# Mutating a nanobody against an HD-GYP domain-containing protein

The target was an HD-GYP domain-containing protein from unclassified Acidobacteriota.

Target sequence: MVPGADPEAVADEQRRAHQLRVVVDLTCAVLRQGRLRRAEAEELVAATRRRALELFPGKEDVFDLVLAPRFARLLEEFVRPRDGARVLPFRRR

Starting nanobody, numbered sequentially rather than by an antibody scheme: QLQLVESGGGLVQAGGSMRLSCAASRNVPFDYMGWHRQAPGKQRELVAKIFGGYIDYADSVKGRFTISRDNTKNTVYLQMNSLKVEDTAVYYCAAASLEYFQSYWGQGTQVTVSS

Modelled complex:
């Protein structure tokens, strides 16, 4: 099916893309606050992944290429490692 | 329909250099641009990527390969120096856009490194 031929399918895709952008932005903002424990932050990222794939089934590669690395970097920068595996945050970009 | 077109592959002697280019057929802002490769009998693996202003490399190519892009031309490059026989593979350009939640892959270009 060529999506460009159905205006309703295009509008639906745009709505889902907007919803995903909102969810991703909120997740990033919460992670940047630095107020979550590691387990809580990881759970938030997992929930974000599940939501992204509900909105866009079969697009695991887009999430894994673009969003997963973004979240991993935020976890490293703003969320402390789990207890007992303490290593200084020494990474630079 | 957006297409990624790779160029620059071919045959090169070990120790040599080669530059790959990948151009998008339309000017779309990508959140990810990168190079992957697949050697015979192996799984496709990441080589180098640019995302969110960050650059990352596979350990096997660090110090030898350099990824760059020209934002005005929506083009990404891979400069490959000190090539080894192990670098022989089909190299694929990949890009992704969060605006459309879509990935795009080029057709691949063969790089063959002879000893």
């Amino acid at each position: 099916m060529v999506p460009g031929a159905d205006p309703e399918a295009v509008a639906d895709e745009q709505r889902r893309a907007h919803q995903l952008r909102v969810v991703v932005d909120l997740t990033c903002a919460v992670l940047r606050q630095g107020r979550l424990r590691r387990a809580e932050a990881e759970e938030l990222v997992a929930a974000t992944r599940r939501r992204a794939l509900e909105l866009f089934p079969g697009k695991e590669d887009v999430f894994d290429l673009v969003l997963a690395p973004r979240f991993a970097r935020l976890l490293e920068e703003f969320v402390r490692p789990r207890d007992g595996a303490r290593v200084l945050p020494f990474r630079r970009r | 329909q957006l297409q990624l077109v790779e160029s620059g592959g071919g045959l090169v002697q070990a120790g040599g250099s080669m530059r790959l280019s990948c151009a998008a057929s339309r000017n779309v802002p990508f959140d990810y641009m990168g190079w992957h490769r697949q050697a015979p009998g192996k799984q496709r693996e990441l080589v180098a990527k640019i995302f969110g202003g960050y650059i990352d490399y596979a350990d096997s190519v660090k110090g030898r390969f350099t990824i760059s892009r020209d934002n005005t031309k929506n083009t990404v490059y891979l400069q490959m120096n000190s090539l080894k026989v192990e670098d022989t593979a089909v190299y694929y350009c990949a890009a992704a856009s969060l605006e459309y939640f879509q990935s795009y892959w080029g057709q691949g270009t063969q790089v063959t490194v002879s000893s």

Structures and binding changes alike were predicted by computer, not measured in the lab.

## Step 1: Ala96Met and Ser103Arg

Benchmarked against the starting design, the Ala96Met/Ser103Arg variant ranked far lower for predicted binding. In the binder's CDR3 loop, Ala96 had grazed target Val66, and Ser103 had hydrogen-bonded to target Asp61. Arginine can pair with aspartate, but the variant could not be placed reliably, perhaps because the longer side chains lacked room. The starting design remained the baseline, the best design so far and the parent of the next variant.

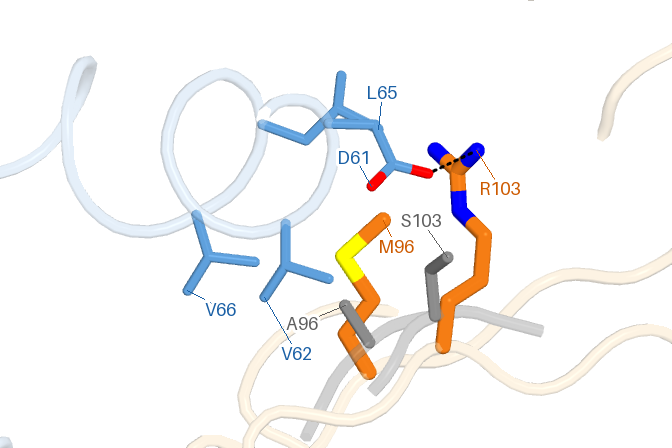
Ala96Met and Ser103Arg, with old side chains in gray, new ones in orange, and target Asp61, Val62, Leu65 and Val66 in blue. These views use one predicted model apiece and draw its polar contacts as dashes; the text goes by what most predictions agree on, which may be fewer bonds.

## Step 2: Tyr54Arg and Ala96Phe

Tyr54Arg with Ala96Phe was predicted to be strongly unfavorable. Tyr54, in CDR2, had rested against target Arg73, so arginine risked charge repulsion there, while phenylalanine added considerable bulk at position 96. No dependable complex emerged to test either explanation, and both mutations were dropped.

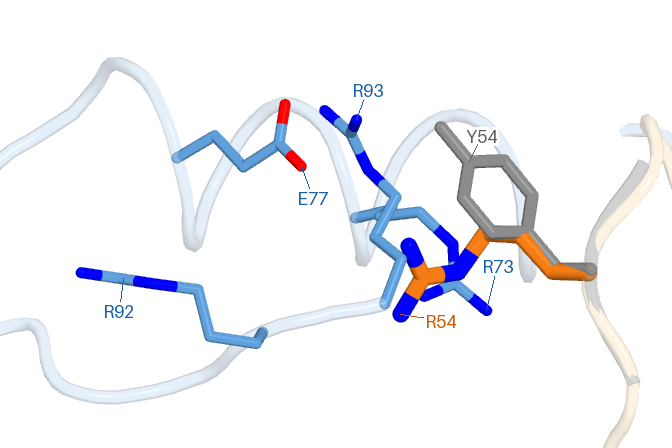
Tyr54Arg laid onto the earlier design's pose, with target Arg73, Glu77, Arg92 and Arg93.

## Step 3: Tyr32Asn and Phe101Val

The Tyr32Asn/Phe101Val variant showed essentially unchanged predicted binding. In CDR1, Asn32 replaced packing against target Leu65 with a hydrogen bond to its backbone. In CDR3, the smaller Val101 lost target Leu20 and Val62 but kept Phe56, Lys59 and Phe63, adding a backbone hydrogen bond to Lys59. New contacts elsewhere with target Pro69, Arg70 and Glu77 may have helped offset the losses. The baseline stayed.

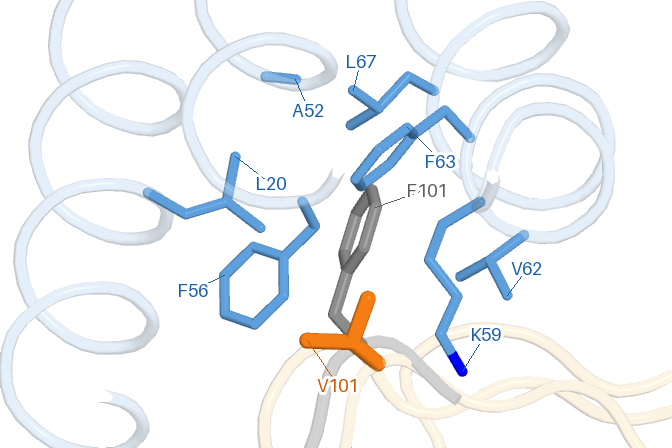
Phe101Val among target residues including Leu20, Phe56, Lys59, Val62 and Phe63.

## Step 4: Gln102Phe

Against the baseline, Gln102Phe ranked far lower for predicted binding and was discarded. This CDR3 glutamine had hydrogen-bonded to target Lys59, which a phenylalanine side chain cannot do. The variant's placement was uncertain, but the result suggested that the position needed a polar group.

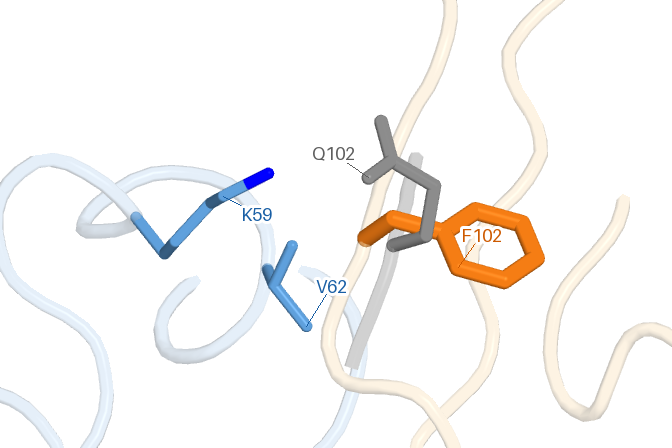
Gln102Phe beside target Lys59 and Val62.

## Step 5: Gly52Asp and Ser97Arg

Gly52Asp with Ser97Arg was computed to be favorable. In CDR2, Gly52 had made no consistent contact, whereas the negatively charged Asp52 formed a salt bridge with target Arg70. CDR3 position 97 only brushed target Val62 before and after, although binder Tyr100 now met target Glu13, Gln14 and Ala17. Either the charge pair or a shifted CDR3 could have helped. Both mutations entered the baseline.

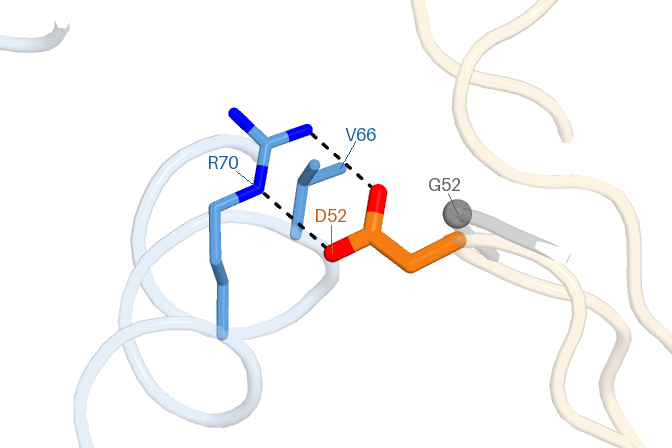
Gly52Asp beside target Val66 and Arg70.

## Step 6: Asp52Trp and Phe101Gln

The Asp52Trp/Phe101Gln variant showed much poorer predicted binding and had no reliable placement. Tryptophan removed the charge that had paired with target Arg70. Glutamine put a polar amide where Phe101 had nestled among target Leu20, Ala52, Phe56, Lys59, Val62, Phe63 and Leu67, a mostly hydrophobic pocket. Either change could have been costly, and neither was kept.

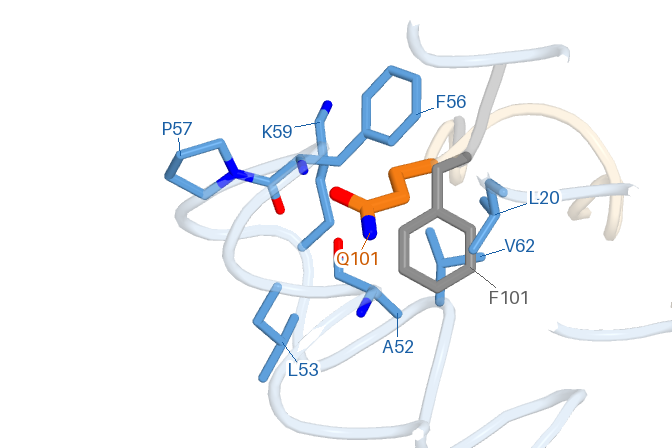
Phe101Gln laid onto the earlier design's pose, with target residues including Leu20, Ala52, Phe56 and Val62.

## Step 7: Tyr32Phe and Asp52Trp

Tyr32Phe with Asp52Trp ranked far below the baseline for predicted binding. Trp52 lay against target Val66 and Arg70 but could not form the salt bridge. Phe32 kept target Leu65 and lost Val66, while binder Leu98 traded Val66 for target Leu20. The added bulk apparently did not make up for the lost interactions, and the pair was dropped.

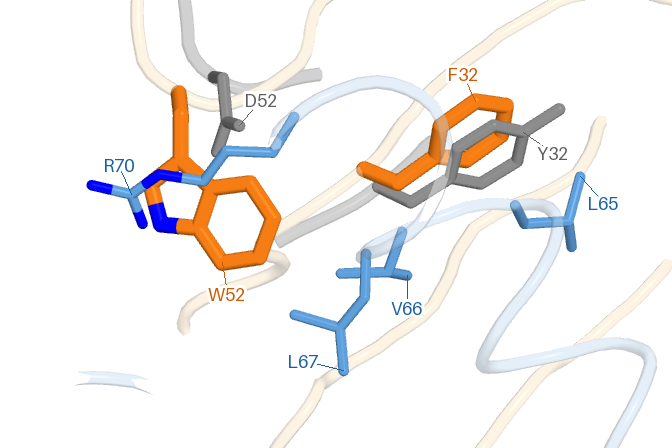
Asp52Trp and Tyr32Phe with target Leu65, Val66, Leu67 and Arg70.

## Step 8: Ser103Trp

Ser103Trp was predicted to be strongly unfavorable and was set aside. A large ring system replaced the small hydroxyl that had bonded to target Asp61, and no trustworthy complex resulted. As a lone mutation, it implicated position 103 directly, probably through crowding, loss of the hydrogen bond, or both.

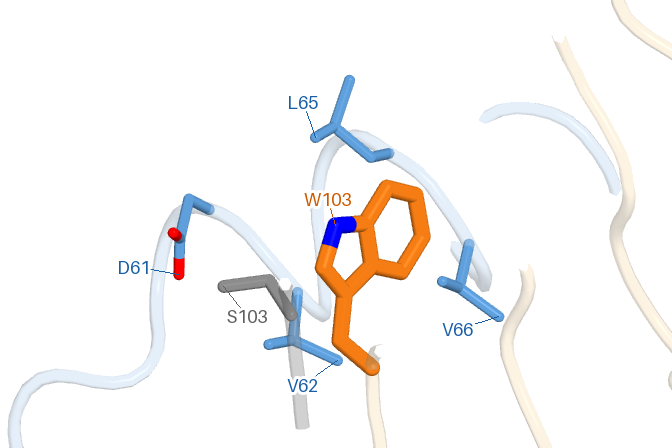
Ser103Trp with target Asp61, Val62, Leu65 and Val66.

## Step 9: Tyr100Arg and Ser103Tyr

The Tyr100Arg/Ser103Tyr variant showed much poorer modelled binding, with its position on the target unresolved. It gave up the CDR3 ring that had touched target Met1, Glu13, Gln14 and Ala17, along with the serine bonded to target Asp61. Bulk at position 103 was again a plausible cause, so Tyr100Arg could not be judged separately. The baseline held.

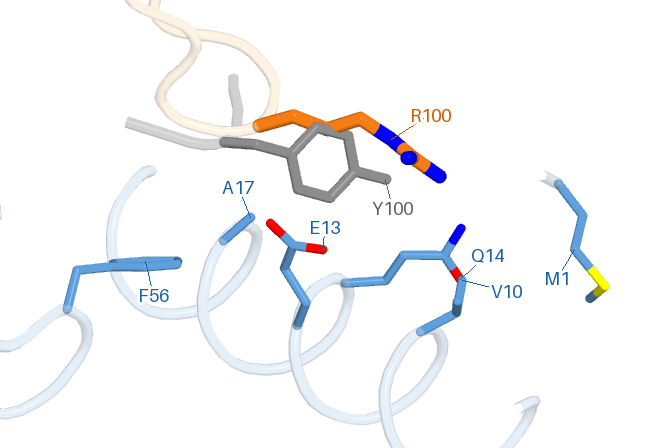
Tyr100Arg with target residues including Met1, Glu13, Gln14 and Ala17.

## Step 10: Tyr32Phe and Ala96Thr

Compared with the baseline, Tyr32Phe/Ala96Thr ranked far lower for predicted binding. Phe32 retained target Leu65 and Val66, and Thr96 made fuller contact with Val66 than alanine had. However, binder Ser103 lost its hydrogen bond to target Asp61. The branched threonine may have nudged CDR3, although the missing hydroxyl at position 32 could also have mattered. Neither mutation was kept.

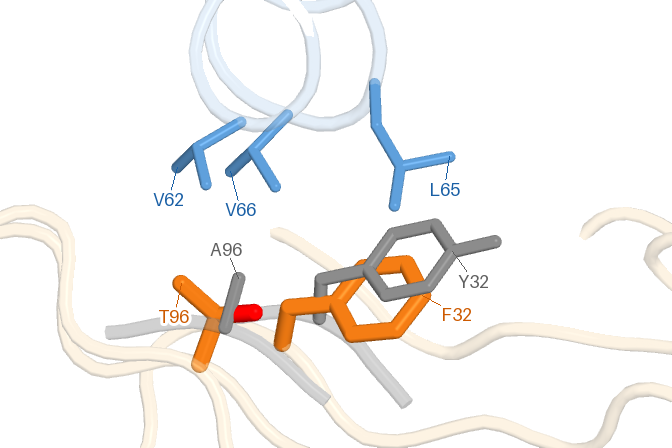
Tyr32Phe and Ala96Thr with target Val62, Leu65 and Val66.

## Step 11: Leu98Phe

Leu98Phe was favorable in the prediction and joined the baseline. This CDR3 leucine had contacted target Val66 and Leu67. Phenylalanine kept Leu67 and reached Leu20, Arg21 and Val24 on another target helix, so the larger ring probably filled the hydrophobic space between the helices better. Binder Asp31 took over from Tyr32 against target Val66, and binder Ala96 met target Leu65.

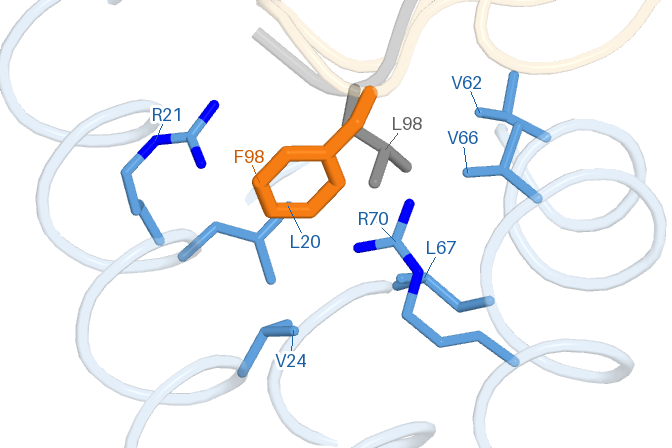
Leu98Phe among target residues including Leu20, Arg21, Val24 and Leu67.

## Step 12: Phe51Arg and Arg97Tyr

The Phe51Arg/Arg97Tyr variant showed much poorer predicted binding. In CDR2, Phe51 had lain against target Pro69 and Arg73. Arg51 touched Val66 and Pro69 instead and brought its positive charge near target Arg70, a likely source of repulsion. Tyr97 found no lasting partner, and binder Tyr100 lost target Ala17. Both mutations were discarded.

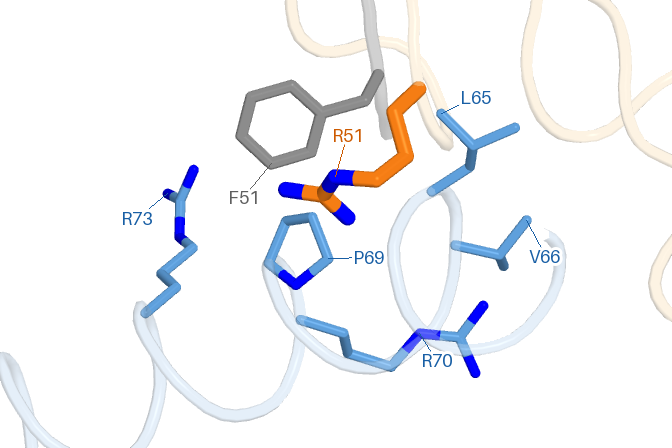
Phe51Arg with target Leu65, Val66, Pro69, Arg70 and Arg73.

## Step 13: Phe51Asp and Tyr54Arg

Phe51Asp with Tyr54Arg ranked far below the baseline for computed binding. Asp51 formed a salt bridge with target Arg70, but binder Asp52 lost its own, and the ring's packing against target Pro69 and Arg73 vanished. Arg54 paired with target Glu77 while sitting beside the like-charged Arg73. The new salt bridges apparently did not repay these costs, and the baseline stood.

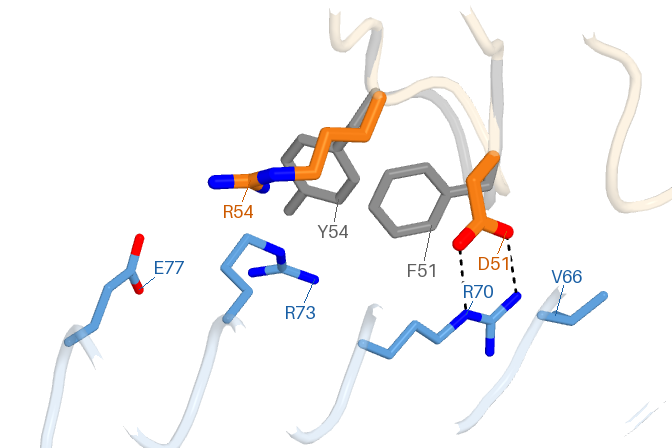
Tyr54Arg and Phe51Asp, with the old binder laid onto the new pose, beside target Val66, Arg70, Arg73 and Glu77.

## Step 14: Phe51Tyr and Gln102Arg

Phe51Tyr with Gln102Arg was predicted to be favorable. Tyr51 preserved the ring contacts with target Pro69 and Arg73 and added a hydrogen bond to Arg73. Arg102 exchanged the hydrogen bond to target Lys59 for a salt bridge with target Glu13. Each made chemical sense, but their contributions were not separated. Both were carried forward.

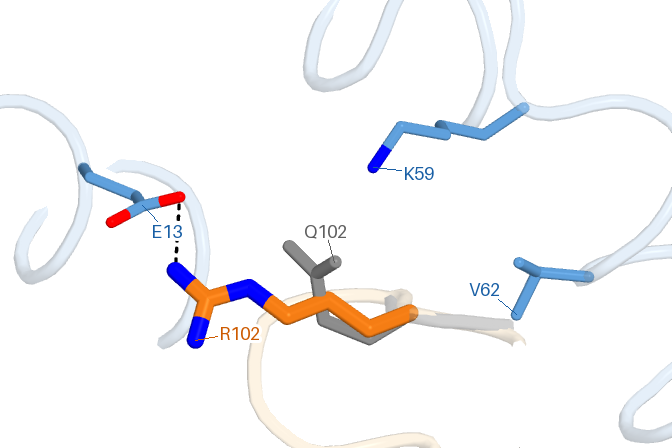
Gln102Arg with target Glu13, Lys59 and Val62.

## Step 15: Tyr51Asp

The Tyr51Asp variant showed much poorer predicted binding and was dropped. Asp51 again took the salt bridge with target Arg70 from binder Asp52, while giving up the packing against target Pro69 and Arg73 and the hydrogen bond to Arg73. Even beside these arginines, position 51 seemed to need a ring more than a complementary charge.

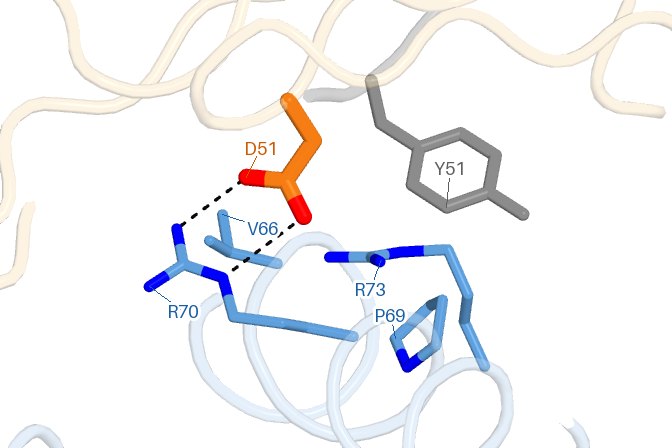
Tyr51Asp with target Val66, Pro69, Arg70 and Arg73.

## Step 16: Tyr54Arg and Arg97Thr

Against the baseline, Tyr54Arg/Arg97Thr ranked lower for predicted binding. Arg54 still touched target Arg73, now with like charges close together, and Thr97 only skimmed target Val62 and Val66. Binder Tyr51 shifted its hydrogen bonding from target Arg73 to Arg70 and the Val66 backbone, while binder Asp52 lost its bridge to Arg70. This rearrangement may have been the cost, and the pair was not kept.

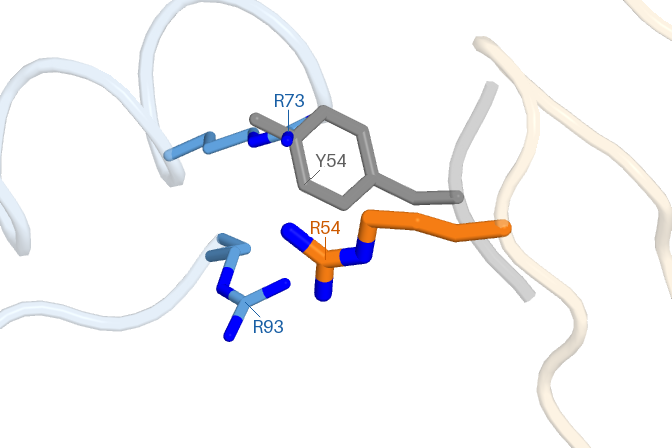
Tyr54Arg with target Arg73 and Arg93.

## Step 17: Tyr54Arg

Tyr54Arg alone had essentially no predicted effect, so the baseline retained tyrosine. Arg54 stayed against target Arg73 despite their like charges, and binder Asp52 lost its bridge to target Arg70. The contacts did not explain this tolerance. It suggested that the earlier losses involving Tyr54Arg depended on the accompanying mutations, and that this salt bridge was not essential.

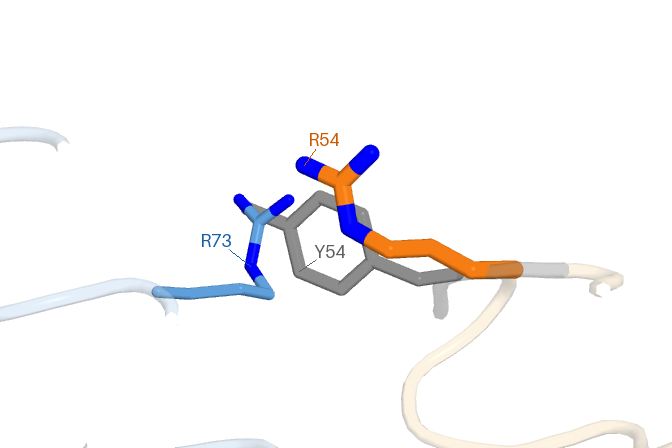
Tyr54Arg beside target Arg73.

## Step 18: Tyr51Asp and Tyr54Arg

The Tyr51Asp/Tyr54Arg variant showed much poorer predicted binding and was discarded. Asp51 formed salt bridges with target Arg70 and Arg73, and Arg54 with target Glu77. However, position 51 lost target Pro69, binder Asp52 lost its bridge to Arg70, and binder Lys49 and Arg54 sat near the like-charged Arg73. Given the single mutations, removing the Tyr51 ring was the likelier cause.

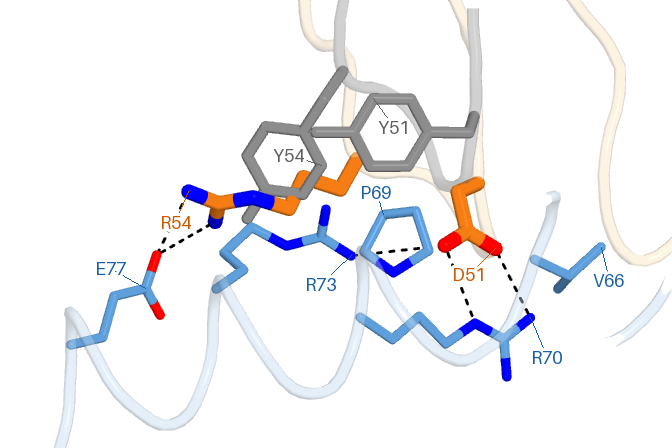
Tyr51Asp and Tyr54Arg with target Val66, Pro69, Arg70, Arg73 and Glu77.

## The resulting design

The best design came from step 14 and carried Phe51Tyr, Gly52Asp, Ser97Arg, Leu98Phe and Gln102Arg. It ranked far above the start for predicted binding, with a confidently modelled interface.

Final sequence: QLQLVESGGGLVQAGGSMRLSCAASRNVPFDYMGWHRQAPGKQRELVAKIYDGYIDYADSVKGRFTISRDNTKNTVYLQMNSLKVEDTAVYYCAAARFEYFRSYWGQGTQVTVSS

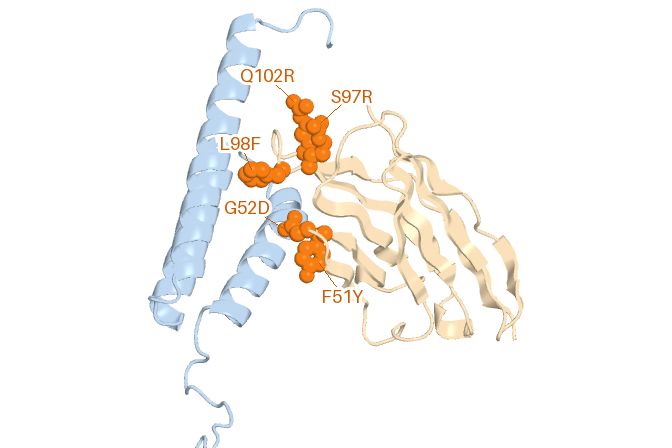
The final complex, with the target in pale blue, the binder in pale orange and side chains that differ from the start as orange spheres.

## What this target wants from a binder

The predictions favored hydrophobic CDR3 side chains at the core: Phe98 against target Leu20, Val24 and Leu67, and Phe101 in the pocket around target Phe56 and Phe63, where valine was tolerated alongside Tyr32Asn. Nearby, binder Tyr100 covered target Glu13, Gln14 and Ala17, binder Arg102 paired with Glu13, and the small binder Ser103 bonded to target Asp61.

In CDR2, they favored an aromatic ring at position 51 against target Pro69 and Arg73, with aspartate at 52 facing target Arg70 and Arg73. Position 54 accepted tyrosine or arginine.

They disfavored charge at binder position 51, bulk at 103 and phenylalanine at 102. Larger residues at 96, tryptophan at 52 and phenylalanine at 32 also fared poorly, though these were tried only in pairs. Overall, the predictions rewarded polar contacts that came with the aromatic packing intact.